Biochemist: The target is an ABM domain-containing protein from Oceanospirillaceae, possibly just one domain of it, and the binder is a nanobody.

Target sequence: MTDSHLSNTSFLWVSAGLTVPEDKNPQTASEELAKLRLATIEEVGCFQFEVKPHNDNPRKFTLWEKWTDQEALTQHFQEPHTLHYLSLELTQVDYIEKLGDTL

Starting nanobody: QVQLQESGGGLVQAGGSLRLSCAASGSTFGLNIRGWYRQAPGKQRELVAVIYKDKPKYADSVKGRFTISRDNAKNTVYLQMDSLRPEDTAVYYCNALDPEENVKFYWGQGTQVTVSS

A model of the two together, with the target as the first chain:
Amino acid sequence: MTDSHLSNTSFLWVSAGLTVPEDKNPQTASEELAKLRLATIEEVGCFQFEVKPHNDNPRKFTLWEKWTDQEALTQHFQEPHTLHYLSLELTQVDYIEKLGDTL
Amino acid sequence: QVQLQESGGGLVQAGGSLRLSCAASGSTFGLNIRGWYRQAPGKQRELVAVIYKDKPKYADSVKGRFTISRDNAKNTVYLQMDSLRPEDTAVYYCNALDPEENVKFYWGQGTQVTVSS
Repeated sequence: MTDSHLSNTSFLWVSAGLTVPEDKNPQTASEELAKLRLATIEEVGCFQFEVKPHNDNPRKFTLWEKWTDQEALTQHFQEPHTLHYLSLELTQVDYIEKLGDTL
Repeated sequence: QVQLQESGGGLVQAGGSLRLSCAASGSTFGLNIRGWYRQAPGKQRELVAVIYKDKPKYADSVKGRFTISRDNAKNTVYLQMDSLRPEDTAVYYCNALDPEENVKFYWGQGTQVTVSS
């Protein structure tokens, strides 16, 4: 067993909550988030990017993300697809939590 | 607080050039991703160019015609727009983003660019 088998314990996990503001259309946000997901899962440093709508609140979404490291996440915020989505101001961030690997 | 102020917009004929400036002031530490966006009437706001650590990226529609640059001493980002076309007509917004501190995203008030044929 070498250090290479242990290096994967340093993944960066992210959980984020988003809310569609009252003056924005939640269906539009859902469509644009789906496009963001499809583009994001093709990024080299992205292992997981899930966008989950809340069952009884069409204005809320929870994101479940897994990245190689912080540099991968920083690269994600430089991608045209990410910057385009943010520029639409369709959602507000309720929280972003950077998390370690599963205990 | 962060303030972003665009300048340099105006009316120009097709084929002409403009240079936009975006001066940032206030608590700008960490706002290391800087960009230009545009919004034409009835359309969604779209990315034009972004710069991080002096490495620019461009929308396909402006590659080879527009150049983003920054002057750290003046805390100012520029957009040199050459070979302008009528479809470049829009309000141009500058933007600053901290990718590590809750993804704070700041906008300027916008500057109008109108390209006449």

Where is the site?

Structural biologist: It spans a helical stretch from target T74 to S87, loop residue E89, and strand residues V93, I96 and K98. Numbering is sequential along each chain, with no antibody scheme. All structures and binding changes here are computed, and none is confirmed by measurement.

Biochemist: The first trial is Y52N, in the binder's CDR2. What does it do to the predicted strength of the complex?

Structural biologist: It weakens it. A small amide replaces an aromatic ring, but neither this variant nor the starting design settles into a reliable pose, so the comparison is tentative.

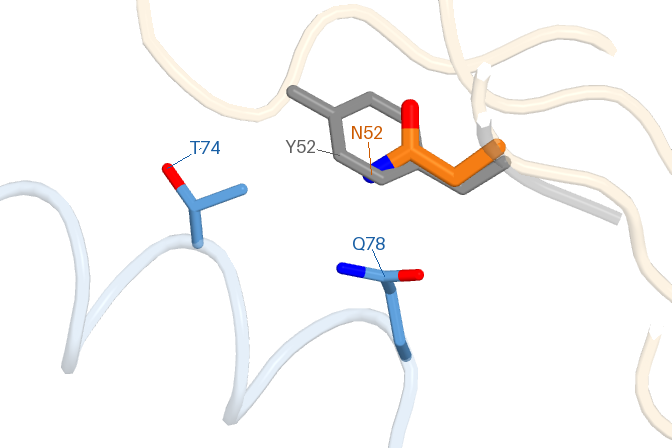
Y52N near target T74 and Q78, with the old side chain gray, the new one orange and target residues blue. These views use one predicted model apiece and draw its polar contacts as dashes; a bond that most other predictions lack is treated as absent in the text.

Biochemist: With Y52T instead, is the binder expected to hold on more firmly?

Structural biologist: No, less firmly. Threonine keeps a hydroxyl without the ring, but its placement is again too uncertain to explain the result.

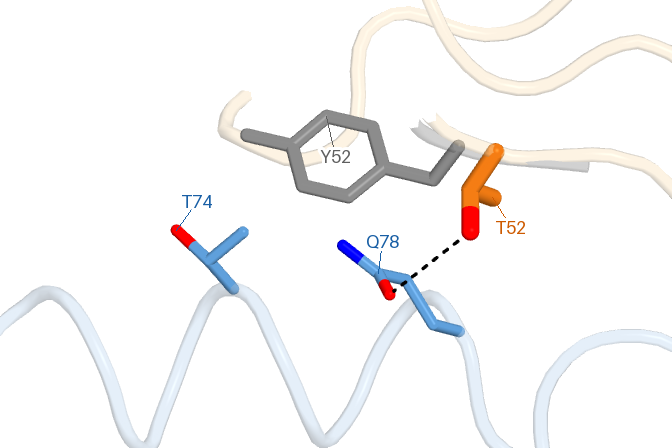
Y52T near target T74 and Q78.

Biochemist: How does I33V in CDR1, with L97I, P99S and F105Y in CDR3, alter predicted recognition?

Structural biologist: It worsens. With no dependable pose, there are no contacts to interpret, and the starting design stays.

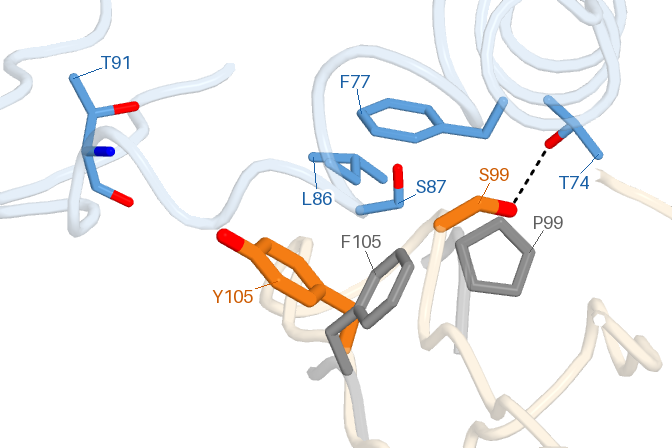
P99S and F105Y with target T74, F77, L86, S87 and T91.

Biochemist: Could D54T and K57F in CDR2, with P99A and V103I in CDR3, boost binding?

Structural biologist: Yes, they are predicted to, and a credible pose appears. Binder F57 rests on target P80, and I103 on target F77 and I96. Binder A99 also meets F77, and its backbone hydrogen-bonds to target Q70, while T54 makes no lasting contact. Nonpolar side chains plausibly suit this greasy surface, though no single change can take the credit. This becomes the best design so far.

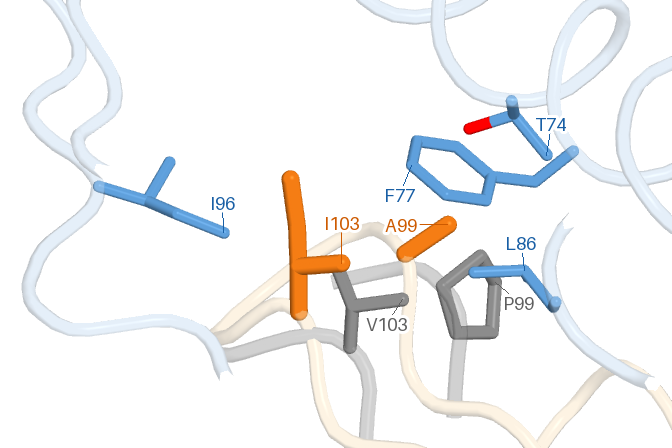
P99A and V103I with target T74, F77, L86 and I96.

Biochemist: Which way does predicted affinity move with A99D?

Structural biologist: Downward. The alanine's contacts with target F77 and Q70 give way to an uncertain pose. Burying a carboxylate beside an aromatic ring is probably costly, so alanine stays.

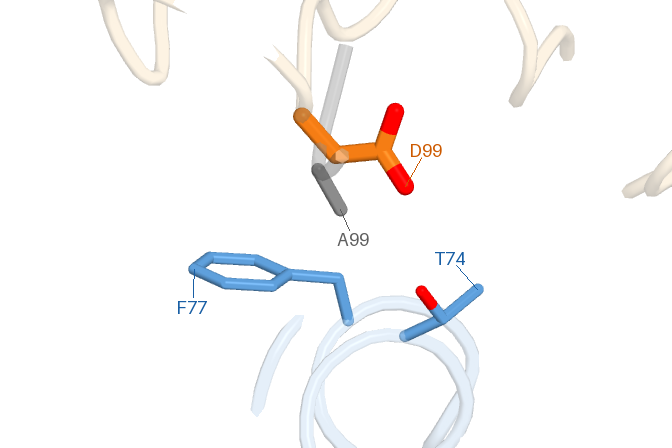
A99D with target T74 and F77.

Biochemist: What does F105M do to the modelled complex?

Structural biologist: It strengthens it greatly. The phenylalanine touches only target L86, whereas methionine lies along L83, L86 and S87, and binder L97 now reaches L86 too. A flexible chain may follow the helix better than a rigid ring. The gain comes despite binder Y37 and R45 losing their packing against target L83 and S87, respectively, and A99 losing its hydrogen bond. M105 is carried forward.

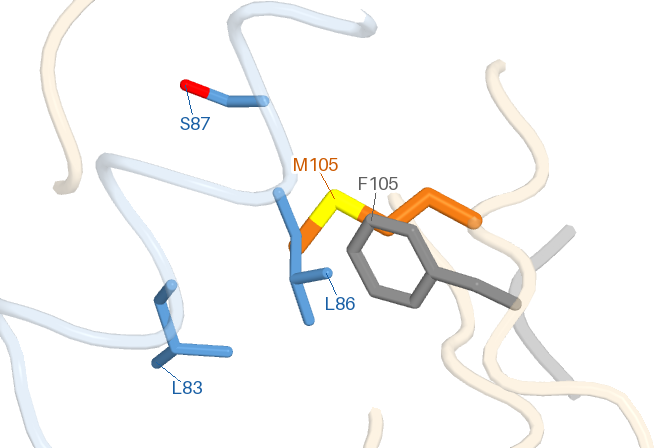
F105M with target L83, L86 and S87.

Biochemist: Would K55S, F57W, E101G and N102T give a firmer predicted grip?

Structural biologist: Yes, a firmer one. Binder W57 covers target P80 as phenylalanine did, and its broader ring may suit the proline better. Binder T102 newly grazes target V93, G101 gives up the glutamate's faint touch on target I96, and position 55 stays out of steady contact. The contributions can't be separated, and all are kept.

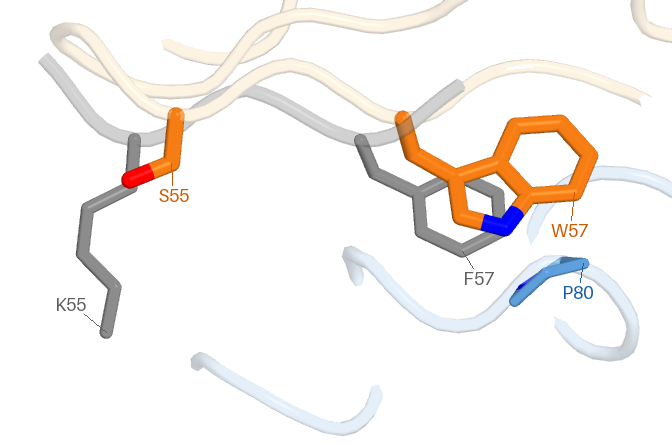
F57W and K55S with target P80.

Biochemist: How do G30R in CDR1 and P56T in CDR2 affect computed recognition?

Structural biologist: It improves, making this the best design so far. Neither position engages the target steadily before or after, so the contacts don't explain it.

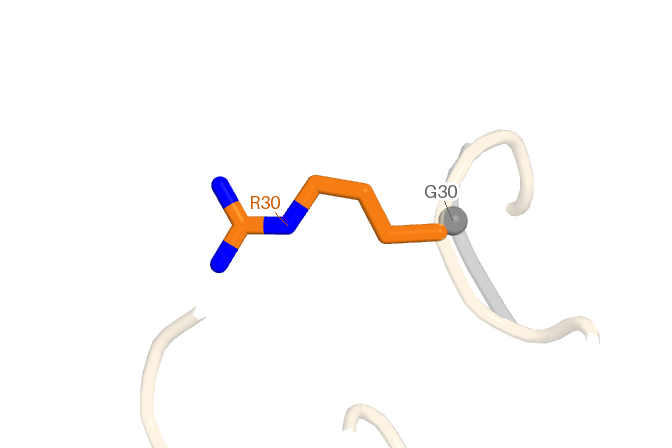
G30R, with no target residue close enough to be drawn.

Biochemist: Could I33R, Y52T, W57G and I103V boost binding?

Structural biologist: No, predicted binding falls sharply, and the pose becomes unreliable. Beforehand, binder I33 sits on target F77 and Q78, Y52 on T74 and Q78, W57 on P80, and I103 among F77, L86, V93 and I96. Charging the first and shrinking the others probably strips away too much nonpolar surface.

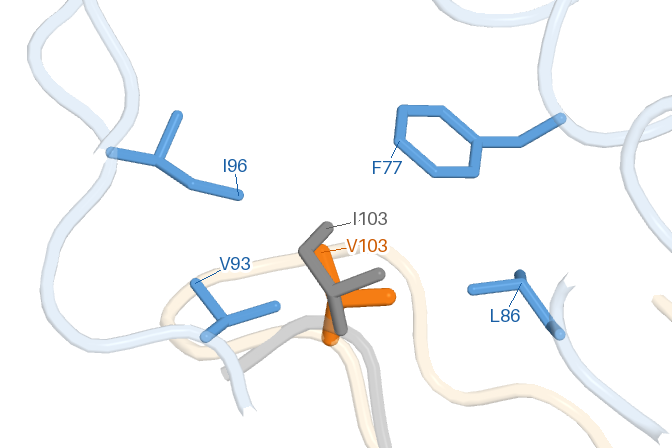
I103V with target F77, L86, V93 and I96.

Biochemist: Where does predicted affinity go with L97F?

Structural biologist: Steeply downward. The ring keeps the leucine's contacts with target F77 and L86 and adds L83, so the contacts alone don't account for the drop. It may be too bulky here, and touching more residues need not mean fitting better.

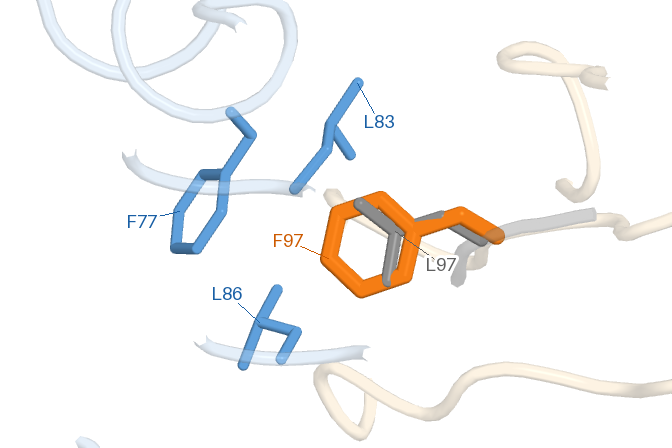
L97F with target F77, L83 and L86.

Biochemist: What do Y52S and M105N do to the complex's predicted strength?

Structural biologist: They weaken it. Binder S52 hydrogen-bonds to target Q78 but loses T74, and N105 trades methionine's packing for a hydrogen bond to the target's L86 backbone. Binder I33 gains target L83, while L97 leaves target F77. The new polar bonds apparently don't repay the lost packing.

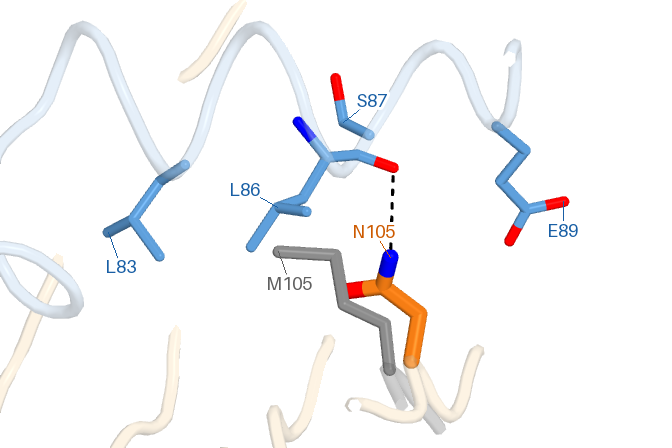
M105N with target L83, L86, S87 and E89.

Biochemist: With Y52L, G101R, T102L and I103T, would the binder hold on more firmly?

Structural biologist: No, far less firmly in the prediction. Binder T103 only brushes target V93, where isoleucine nestles among F77, L86, V93 and I96. Binder L52 keeps target Q78 but loses T74, L97 loses target L86, and R101 finds no steady partner. Binder L102 does reach target F77, yet probably can't make up for uncovering that hydrophobic patch.

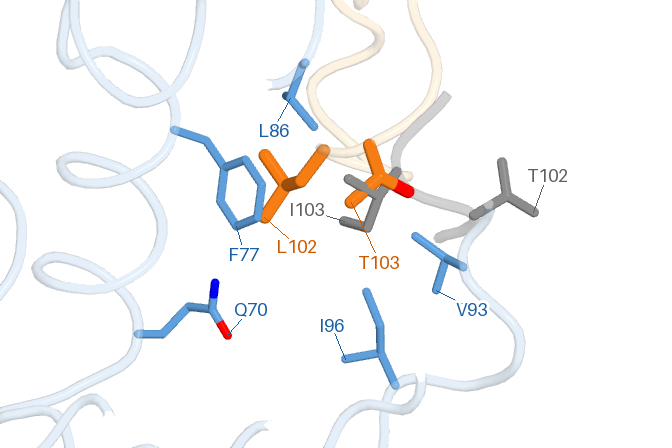
I103T and T102L with target Q70, F77, L86, V93 and I96.

Biochemist: How do I33L, L97F, E100Q and T102N alter modelled recognition?

Structural biologist: It worsens greatly. Binder L33 swaps target F77 for L83, which F97 also reaches, while positions 100 and 102 lose light touches on target K98 and V93. In the framework, Q44 gains target L88, but Y37 and W107 lose hydrogen bonds to the target's L83 backbone and E89. Binder Y52 also leaves target T74. L97F is a likely contributor, given its result alone.

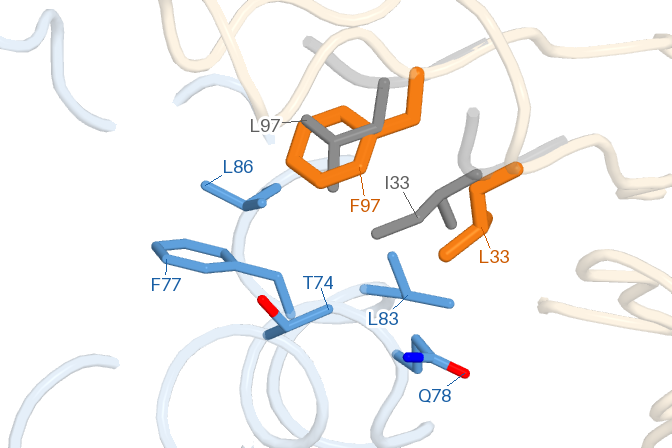
L97F and I33L with target T74, F77, Q78, L83 and L86.

Biochemist: Could V50I, Y52L, A99K and E100Q boost binding?

Structural biologist: No, binding is expected to drop a long way, and the pose shifts. Binder I50 adds target P80 to the valine's L83 contact, but L52 loses target T74, Q100 loses target K98, and K99 only skims T74 and F77. Binder I33 and L97 both leave target F77, and I33 moves onto L83 as binder L47 leaves it. The long, charged lysine may be unseating the binder, though it isn't tried alone.

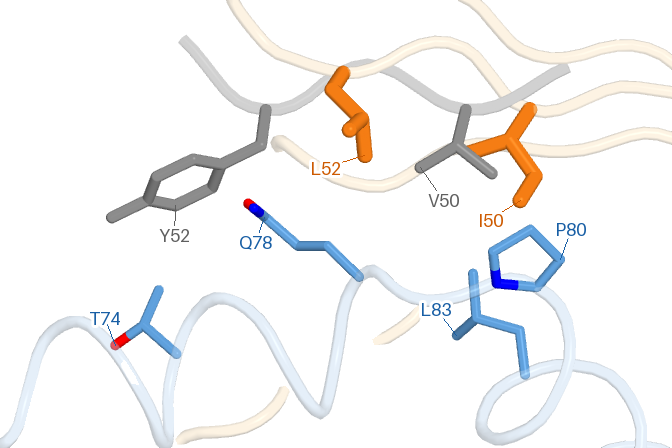
Y52L and V50I with target T74, Q78, P80 and L83.

Biochemist: Which direction does predicted affinity take with I33Y and M105I?

Structural biologist: Sharply downward, with no trustworthy pose. Tyrosine may crowd the spot by target F77 and Q78, and branched isoleucine may lack methionine's reach along the helix. Either could be responsible.

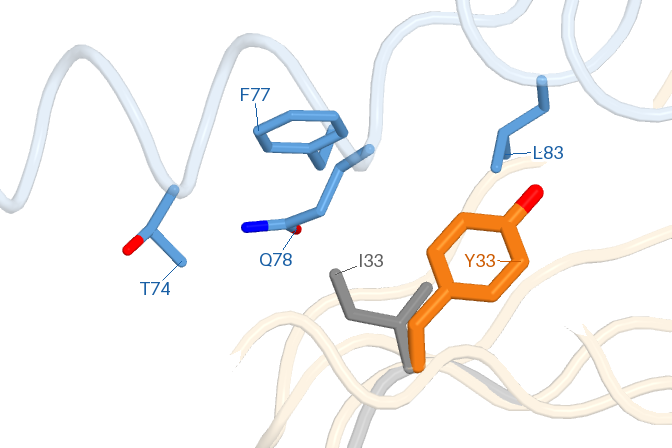
I33Y, with the variant laid onto the earlier design's pose, beside target T74, F77, Q78 and L83.

Biochemist: What does I33L alone do to the computed complex?

Structural biologist: It weakens it. Leucine keeps target Q78 but trades F77 for L83, and binder I103 loses target V93. The two side chains are the same size, so the position of the branch seems to matter.

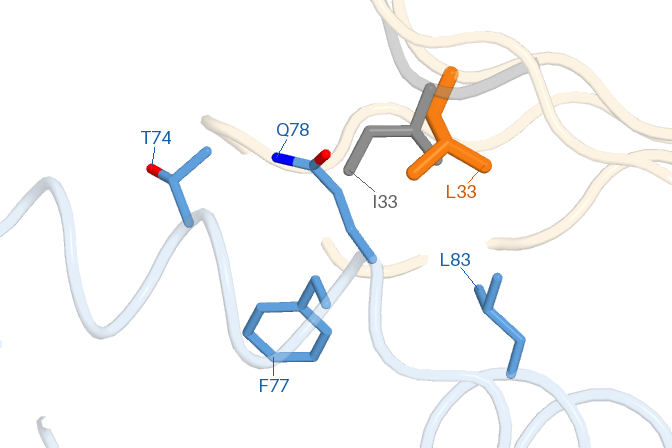
I33L with target T74, F77, Q78 and L83.

Biochemist: Which design comes out best overall?

Structural biologist: The one from the G30R and P56T trial, which also carries D54T, K55S, K57W, P99A, E101G, N102T, V103I and F105M. It has a confidently modelled interface and is predicted to bind far better than the start.

Final nanobody: QVQLQESGGGLVQAGGSLRLSCAASGSTFRLNIRGWYRQAPGKQRELVAVIYKTSTWYADSVKGRFTISRDNAKNTVYLQMDSLRPEDTAVYYCNALDAEGTIKMYWGQGTQVTVSS

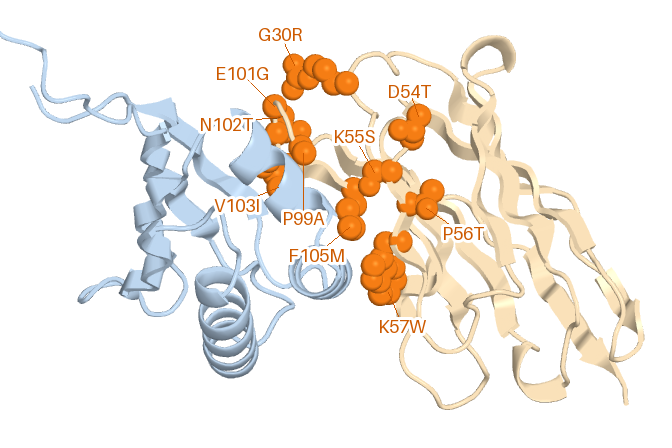
The whole final complex, with the target pale blue, the binder pale orange and side chains that differ from the start as orange spheres.

Biochemist: So what does this target want from a binder?

Structural biologist: The predictions favor closely fitted nonpolar side chains over target F77, L83 and L86. In CDR3, that means leucine at 97, a small alanine at 99, isoleucine at 103 reaching to target V93 and I96, and flexible methionine at 105. CDR1 supplies isoleucine at 33 against F77. CDR2 supplies valine at 50 on L83, tyrosine at 52 across T74 and Q78, and an aromatic ring at 57 on P80. In the framework, L47 meets target P80 and L83, while Y37 and W107 flank S87 and hydrogen-bond to the L83 backbone and E89, respectively.

The predictions disfavor phenylalanine at 97, leucine at 33, aspartate at 99 and every replacement tried for Y52. On the weaker evidence of combined changes, they also argue against charge or extra bulk at 33, lysine at 99, and small or polar side chains at 57, 103 and 105.